Substitutions in an antibody Fv against a mosquito rhodanese domain-containing protein

The starting design is an antibody Fv: VH: QVQLQESGPGLVKPSETLSLTCTVSGFSDNRFNIHWVRQAPGKGLEWLGVIYNFGKTKYNTPFTSRLTISVDTSKNQFSLKLSSVTAADTAVYYCARLNSNSPSHWGQGTLVTVSS VL: EIVLTQSPDFQSVTPKEKVTITCRASQSVGSDLHWYQQKPDQSPKLLIKHRNRLVSGIPSRFSGSGSGTDFTLTINSLEAEDAATYYCQQTYSVPYTFGQGTKLEIK

Its target is a rhodanese domain-containing protein from Culicidae, possibly just one domain: MSIATYEEVLDLPNHPEKLLIDVRGVDEVASTGAIPTAINIPLPTVERALQLPADEFKAKYGRDKPTPETEVIFSCKLGGRAQTATNTALGLGFTNAKNYKGSWTEWAAKQGK

Co-folded model of the target and the binder:
């Protein structure tokens, strides 16, 4: 399975063609903040969100809907939910889906938070 | 191999309900969206609607009052019902998997003629 | 609703020629534009997805390009079996819509 590294996630502001999705609950993200460039789609809604028409996705999340070739990276707190989201996206045909396995816990640690 | 097969009556009287079934086989899981598309003789393709694997439907605007798309997941069968038909509804009706992330799969189509 | 306008409506072509079919969208569809081939009495067959991705099993003489509102299907060296009607389709916004079709015939 494809794993995204901290360094890849750190570099995302330089890659507007890639998409980072934080699958934690809304309250979790509100309490900690988010990784730069991330949009929040809680895990229970990921499958439906990725099937929305492109204009509806953009209206709801503020980013272009990913195409099948988009590098979509999922994160959560510890990597478990992100792996579930990655598998969901792969099953929907997003072949470049990746799990940022370190997720928020690694990000916060390396950012001194 | 994924296969879709439309079935139903080839002739429907005006004002009655057109009713078609799409039987789907060859999928390894239940993650598929089924679209209905029709084509009047000698004309282009017209998208009618979709049912998502989570049960929600979306319909093309002219059909929202007449069209119902549904699924029986126990049989992998999808249904189309179009009420109050007229001659303008005469067409070949296709069911299809148009998911942009998967190979496109179309049924063979079934001609429905609306005639007295 | 997004209107897709194809050009030309009809073209009579000689084998081995390069053929170009265009599709113009009434508003941007990003990369969510797909191309189909349909032969008489057959279901449509997907050729190109997401503007330029060739579907497995489709000959490499087919290619697609464009983005936003202007898209092109190219057949680099036409073969007799390519006589068919070609449709573009957008999946950016419901209702999904098709172009009116381009019919290619062999001279």
């Amino acid at each position: 399975m494809s794993i995204a590294t901290y360094e890849e996630v750190l570099d995302l502001p330089n890659h507007p063609e890639k998409l980072l999705i934080d699958v934690r609950g809304v309250d979790e993200v509100a309490s900690t903040g988010a990784i730069p460039t991330a949009i929040n789609i809680p895990l229970p809604t990921v499958e439906r969100a990725l099937q929305l028409p492109a204009d509806e996705f953009k209206a709801k999340y503020g980013r272009d809907k990913p195409t099948p070739e988009t590098e979509v990276i999922f994160s959560c707190k510890l990597g478990g939910r992100a792996q579930t989201a990655t598998n969901t996206a792969l099953g929907l045909g997003f072949t470049n889906a990746k799990n940022y396995k370190g997720s928020w816990t690694e990000w916060a640690a390396k950012q001194g938070k | 191999q994924v296969q879709l097969q439309e079935s139903g009556p080839g002739l429907v009287k005006p004002s009655e309900t057109l009713s078609l079934t799409c039987t789907v086989s060859g999928f390894s899981d239940n993650r598929f969206n089924i679209h209905w598309v029709r084509q009047a003789p000698g004309k282009g393709l017209e998208w009618l609607g979709v049912i998502y694997n989570f049960g929600k439907t979306k319909y093309n605007t002219p059909f929202t009052s007449r069209l119902t798309i549904s699924v029986d997941t126990s049989k992998n069968q999808f249904s189309l019902k179009l009420s109050s038909v007229t001659a303008a509804d005469t067409a070949v009706y296709y069911c299809a998997r148009l998911n942009s992330n998967s190979p496109s799969h179309w049924g063979q189509g079934t001609l429905v003629t609306v005639s007295s | 609703e997004i209107v897709l306008t194809q050009s030309p409506d009809f073209q009579s072509v000689t084998p081995k020629e390069k053929v170009t079919i265009t599709c113009r969208a009434s508003q941007s569809v990003g990369s969510d534009l797909h191309w189909y081939q349909q032969k008489p009495d057959q279901s449509p067959k997907l050729l190109i997805k997401h503007r330029n991705r060739l579907v497995s099993g489709i000959p490499s003489r087919f290619s697609g390009s464009g983005s936003g509102t202007d898209f092109t299907l190219t057949i680099n060296s036409l073969e007799a079996e390519d006589a068919a009607t070609y449709y573009c389709q957008q999946t950016y916004s419901v209702p999904y819509t098709f172009g009116q079709g381009t019919k290619l015939e062999i001279k």

Every complex here is modelled, so contacts and binding outcomes alike are predictions, not measurements. H: and L: mark the binder's heavy and light chains, target residues have no prefix, and numbering is sequential along each chain.

Initially, CDR-H1 and CDR-H2 sit against the helical residues Glu47, Arg48 and Gln51, while CDR-H3 reaches Leu92 and Phe94. CDR-L3 lies along Pro53 to Asp55, and CDR-L2 meets the loop at Pro68 and Glu69.

Design 1. H:Phe54Asp + H:Asn99Tyr + H:Asn101Asp replaces, respectively, a ring resting on Arg48 and Gln51, a residue without a steady partner, and an amide against Leu92 and Phe94. The design is predicted to bind more weakly than the start, which remains the current lead. No reliable pose emerges to explain why.

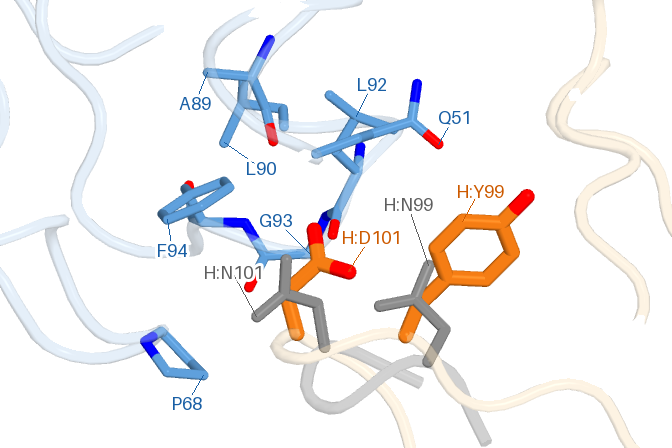
H:Asn101Asp and H:Asn99Tyr overlaid on the earlier pose near Leu92 and Phe94, with old side chains gray, new ones orange and target residues blue. In every panel, a dashed line is a polar contact in that particular model; the description keeps to bonds found in a majority of the models.

Design 2. In H:Asn53Asp + H:Asn101Asp + L:Asp32Phe, the first asparagine hydrogen-bonds to Glu47 and Gln51, the second touches Leu92 and Phe94, and the aspartate grazes Ala54. Predicted affinity rises, and all three substitutions carry forward. H:Asp53 forms a salt bridge with Arg48, H:Asp101 meets Pro68, and L:Phe32 covers Ala54, Lys65 and Thr67. Charge pairing and extra buried surface probably share the credit.

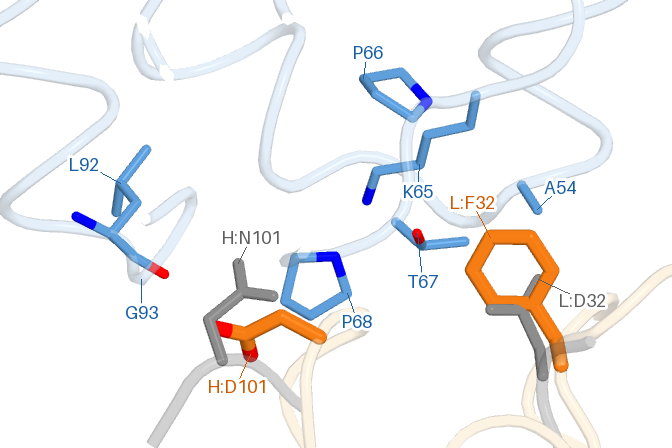
H:Asn101Asp and L:Asp32Phe with Ala54, Lys65, Thr67 and Pro68.

Design 3. H:Ser100Asp + L:Tyr92His alters a serine skimming Leu50 and Lys65 and a tyrosine holding Ala54 and Asp55 through packing and backbone hydrogen bonds. This is expected to be a much weaker binder and is dropped. The pose is uncertain, though crowding at H:100 or reduced packing at L:92 could contribute.

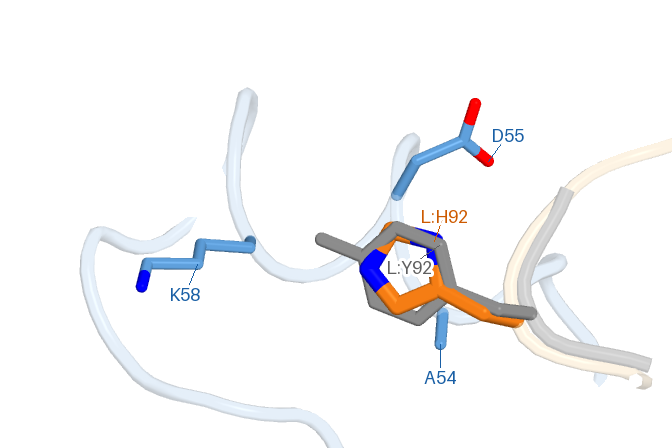
L:Tyr92His beside Ala54 and Asp55.

Design 4. H:Phe54Tyr + L:Ser93Met changes the ring against Arg48 and a serine that touches and hydrogen-bonds to Asp55. The pair underperforms badly in silico, leaving the current lead in place. No dependable pose results, but methionine lacks serine's hydroxyl, which may matter beside Asp55.

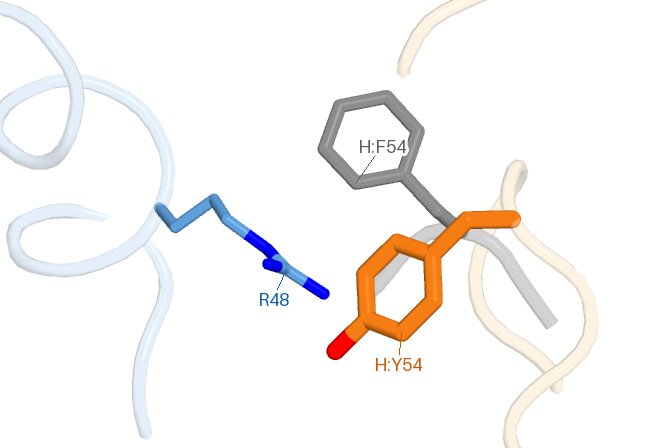
H:Phe54Tyr superimposed on the earlier pose beside Arg48.

Design 5. H:Asn99Tyr + H:Ser102Ala + H:Pro103Leu + L:Thr91Ser replaces three CDR-H3 residues without lasting contacts and a threonine brushing Ala54. Predicted to bind more tightly, this becomes the current lead. The pose shifts: H:Tyr99 lies against Leu92, H:Asp101 pairs with Lys65, and L:Ser91 skims Pro53 and Ala54. H:Ala102 and H:Leu103 find no steady partners, so any contribution from them is probably through loop shape.

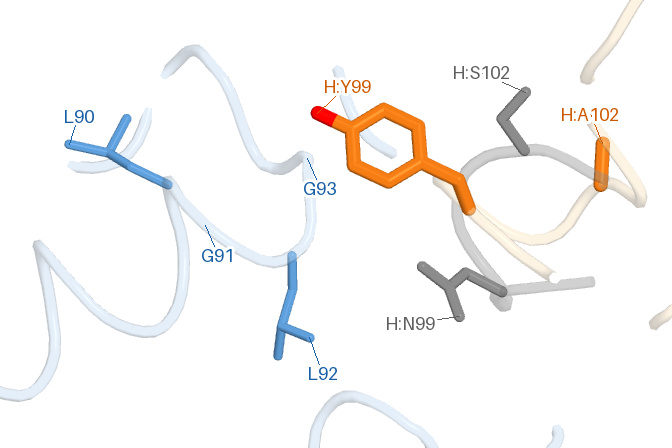
H:Asn99Tyr and H:Ser102Ala near Gly91 and Leu92, with the old binder overlaid on the new pose.

Design 6. Next is H:Asn33Phe + H:Tyr99Leu + H:Ser104Asp + L:Phe32Tyr. Beforehand, H:Asn33 hydrogen-bonds to Gln51, H:Tyr99 touches Leu92, H:Ser104 lacks a stable contact, and L:Phe32 covers Ala54 and Lys65. Predicted affinity is essentially unchanged, and the current lead stays. H:Phe33 meets Gln51 and Leu92, H:Leu99 retains Leu92, and L:Tyr32 bonds to the Lys65 backbone. Gains and losses may cancel.

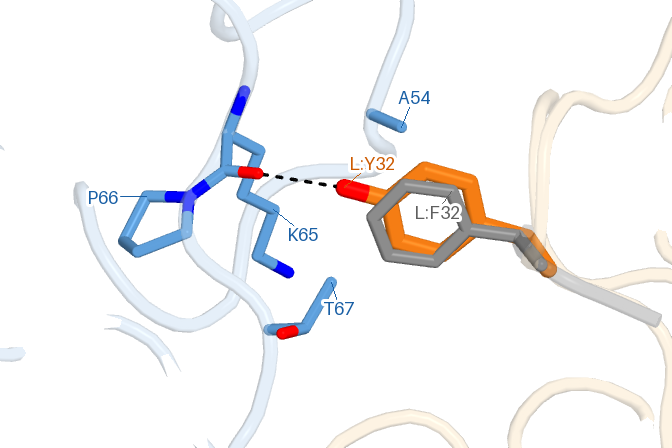
L:Phe32Tyr among Ala54, Lys65, Pro66 and Thr67.

Design 7. H:Asn33Gln + H:Phe54Asp + H:Ser100Gly changes the amide bonded to Gln51, the ring on Arg48, and a serine grazing Pro68, Leu92 and Gly93. The design outperforms the current lead in silico and replaces it. H:Gln33 hydrogen-bonds to the Gln51 backbone, H:Asp54 sits against Arg48, and the H:Gly100 backbone bonds to Gln51. Glycine may allow a closer approach, while aspartate complements arginine's charge.

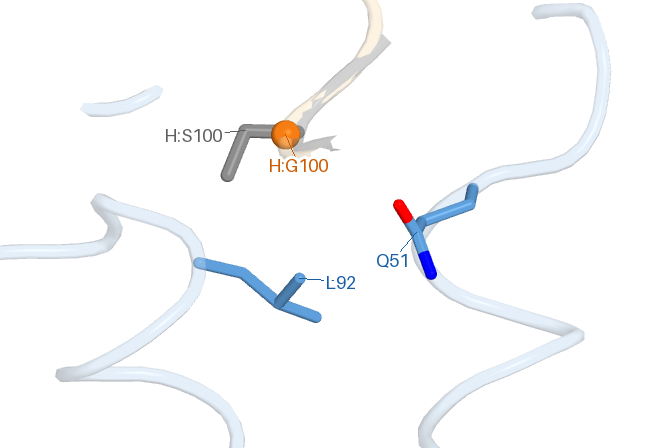
H:Ser100Gly near Gln51 and Leu92, with the old binder placed on the new pose.

Design 8. H:Tyr99Ala + L:Lys49Leu replaces a tyrosine that covers Gly91 and Leu92 and bonds to the Gly91 backbone, plus a framework lysine just reaching Leu92. Predicted affinity falls sharply, so neither is kept. H:Ala99 only brushes Gln51 and Leu92, and the H:Asp53 salt bridge disappears. New packing of L:Leu49 against Pro68 apparently cannot compensate.

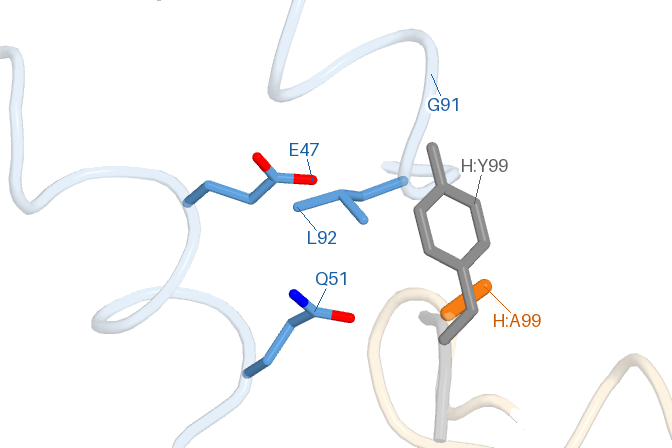
H:Tyr99Ala with Gln51, Gly91 and Leu92.

Design 9. L:Val94Ser + L:Tyr96Arg exchanges two residues resting on Pro53. The result is expected to be a stronger binder and becomes the current lead. L:Arg96 hydrogen-bonds to the Gln51 backbone, while L:Ser94 makes only glancing contacts. L:Ser91 gains a backbone bond with Ala54 and H:Tyr52 meets Arg48, although L:Ser93 loses its Asp55 bond. The new backbone contacts may outweigh the surrendered packing.

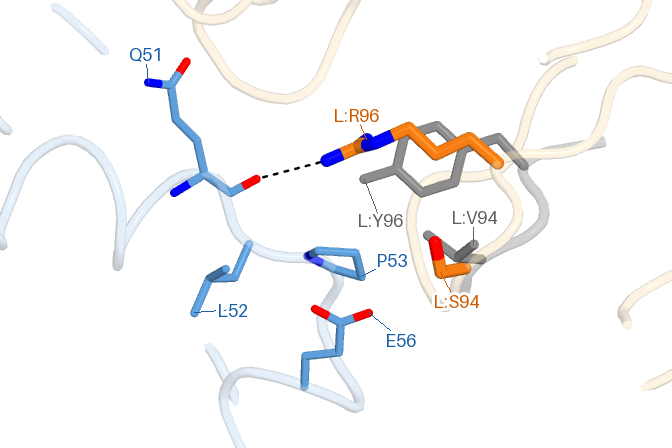
L:Tyr96Arg and L:Val94Ser around Gln51, Pro53 and Glu56.

Design 10. H:Gln33Phe + H:Tyr99Lys changes a glutamine now only grazing Gln51 and the tyrosine on Gly91 and Leu92. The design performs about equally in silico and is not adopted. H:Lys99 makes little contact, but H:Phe33 spreads across Glu47, Arg48 and Gln51, and H:Arg31 gains contacts with Pro44 and Glu47. As in design 6, phenylalanine here may offset losing the tyrosine.

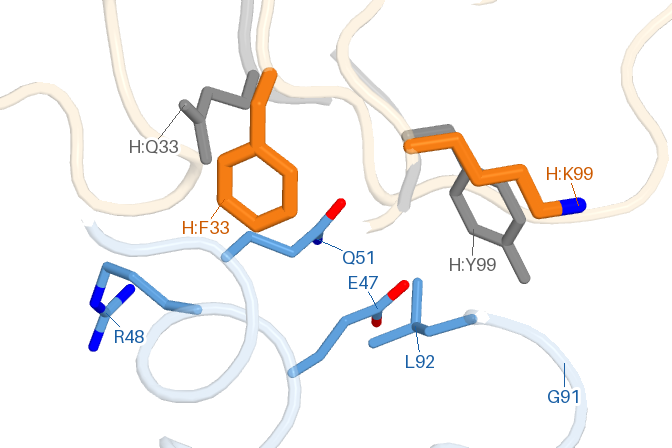
H:Tyr99Lys and H:Gln33Phe with Glu47, Arg48, Gln51 and Leu92.

Design 11. H:Lys58Tyr + L:Phe32Tyr alters the lysine paired with Glu56 and the ring over Ala54, Lys65 and Thr67. It is predicted to bind far more weakly and is set aside. L:Tyr32 bonds to the Lys65 and Pro66 backbones, but H:Tyr58 scarcely reaches Glu56, and the recent H:Tyr52 and L:Ser91 contacts vanish. Since design 6 tolerates L:Tyr32, the missing salt bridge is the likelier cause.

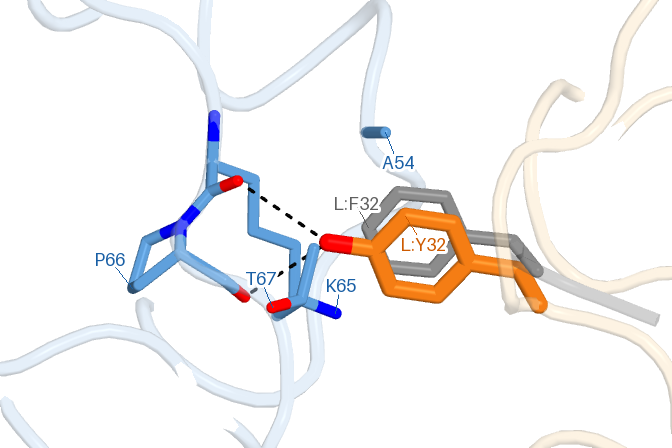
L:Phe32Tyr next to Ala54, Lys65 and Pro66.

Design 12. H:Asp53Asn + H:Tyr99Gln + H:Gly100Ala + L:Arg53Thr changes the partners of Arg48, Gly91/Leu92, Gln51 and Pro68/Glu69, respectively. Predicted affinity falls steeply, and the current lead stands. H:Asn53 turns to Glu47, H:Gln99 keeps the Gly91 bond, H:Ala100 moves to Leu92 and Gly93, and L:Thr53 hardly reaches Glu69. Losing salt bridges and Gln51 hydrogen bonds plausibly explains the drop.

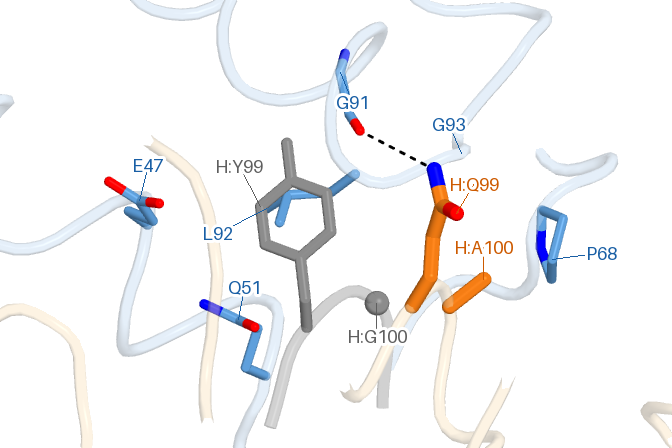
H:Tyr99Gln and H:Gly100Ala near Gln51, Gly91, Leu92 and Gly93.

Design 13. L:Ser31Ile + L:Arg53Lys replaces a serine brushing Thr67 and the arginine that touches Pro68 and pairs with Glu69. This outperforms the current lead in silico, and both substitutions are kept. L:Ile31 settles against Thr67, L:Lys53 preserves the arginine's contacts, and hydrogen bonds form from the H:Asp101 backbone to Gln51 and from L:Ser93 to Asp55. Added packing with the charge conserved is a likely explanation.

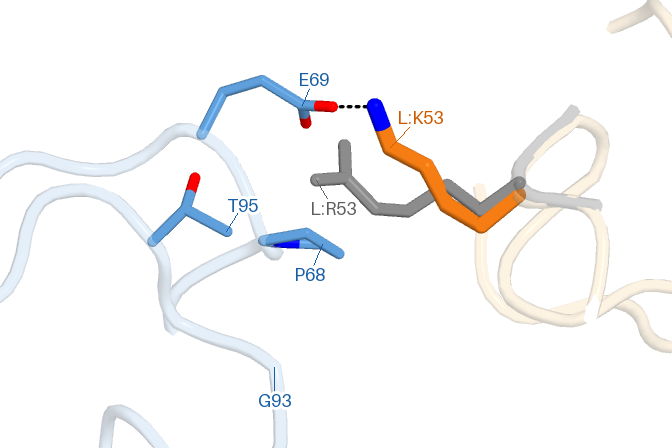
L:Arg53Lys beside Pro68 and Glu69.

Design 14. H:Asp54Gln + H:Tyr99Ile + L:Ser94Trp changes an aspartate now salt-bridged to Arg48, the tyrosine on Gly91 and Leu92, and a serine now bonded to Glu56. A far weaker binder is expected, so nothing carries forward. L:Trp94 keeps Glu56 and adds Pro53, but H:Gln54 gives up the salt bridge and H:Ile99 the Gly91 bond. Their remaining packing seems insufficient here.

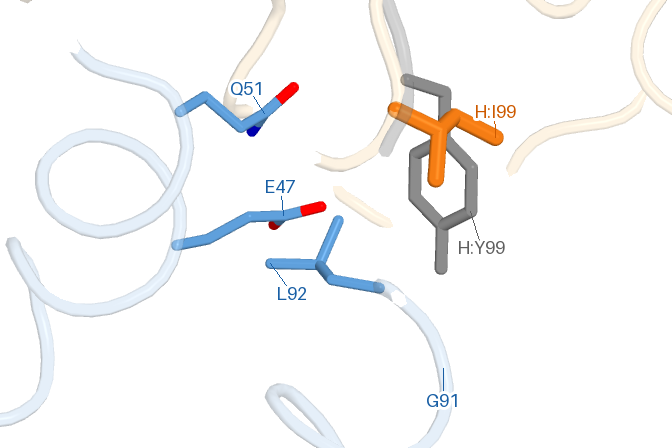
H:Tyr99Ile with Gln51, Gly91 and Leu92.

Design 15. H:Asp101His + L:Lys49Met replaces the aspartate engaging Gln51 and Lys65 and the lysine skimming Leu92. The design underperforms by a wide margin in silico and is discarded. H:His101 instead contacts Pro68, Phe94 and the Leu92 backbone, L:Met49 has no consistent partner, and other light-chain contacts loosen. Losing the Lys65 pairing may be responsible, although both designs that replace L:Lys49 fare poorly.

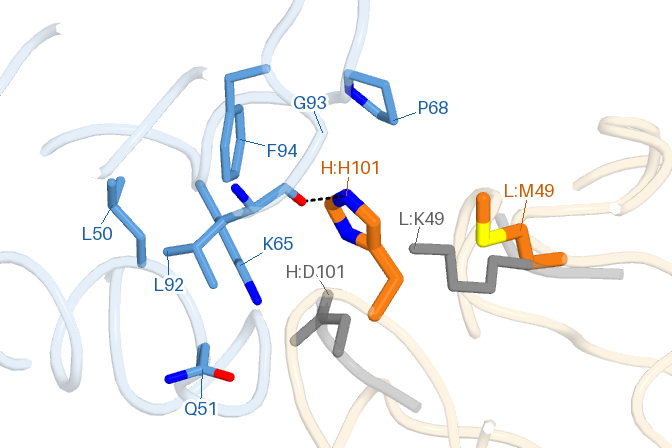
H:Asp101His and L:Lys49Met among Lys65, Pro68, Leu92 and Phe94.

Design 16. H:Asp54Ser + L:Ser93Pro changes a salt-bridge partner of Arg48 and a hydrogen-bond partner of Asp55. The pair is predicted to bind much more weakly and is not retained. Without a trustworthy pose the cause is speculative, but serine lacks the charge, and proline cannot donate a hydrogen bond and may distort CDR-L3.

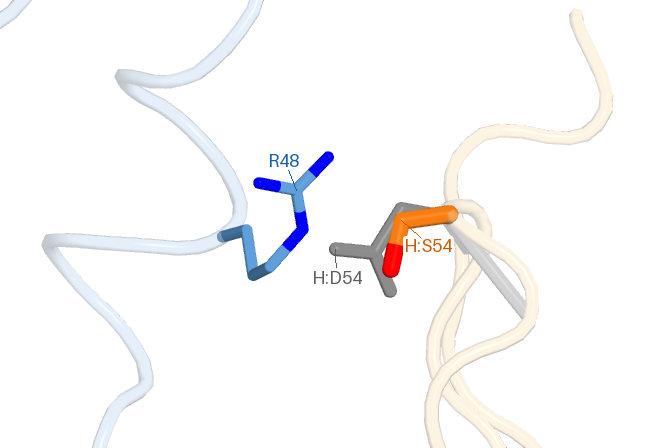
H:Asp54Ser overlaid on the earlier pose beside Arg48.

The best overall is design 13, which accumulates the substitutions of designs 2, 5, 7, 9 and 13. It has a confidently modelled interface and is predicted to bind far more tightly than the start.

Its sequence is: VH: QVQLQESGPGLVKPSETLSLTCTVSGFSDNRFQIHWVRQAPGKGLEWLGVIYDDGKTKYNTPFTSRLTISVDTSKNQFSLKLSSVTAADTAVYYCARLYGDALSHWGQGTLVTVSS VL: EIVLTQSPDFQSVTPKEKVTITCRASQSVGIFLHWYQQKPDQSPKLLIKHRNKLVSGIPSRFSGSGSGTDFTLTINSLEAEDAATYYCQQSYSSPRTFGQGTKLEIK

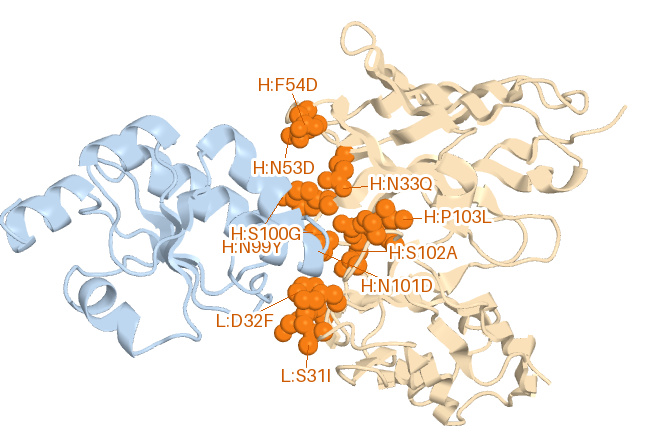
The final complex, with the target pale blue, the binder pale orange and side chains that differ from the start as orange spheres.

The predictions favor matched charges across this site: aspartates at H:53 and H:54 for Arg48, aspartate at H:101 for Lys65, lysine at H:58 for Glu56, and lysine or arginine at L:53 for Glu69. Around Gln51, they favor glycine at H:100 and a long hydrogen-bond donor, arginine, at L:96.

For packing, the models prefer tyrosine at H:99 over Gly91 and Leu92, an aromatic ring at L:32 over Ala54 and Lys65, and isoleucine at L:31 against Thr67. L:Tyr92 and the serines at L:91, L:93 and L:94 supply hydrogen bonds along Ala54 to Glu56.

The predictions argue against neutralizing those salt bridges, enlarging H:100, or putting bulky residues or proline at L:93 and L:94. Replacing H:Tyr99 is tolerated only in designs that also carry H:Phe33. Because every design changes several residues, each single-position preference remains an inference.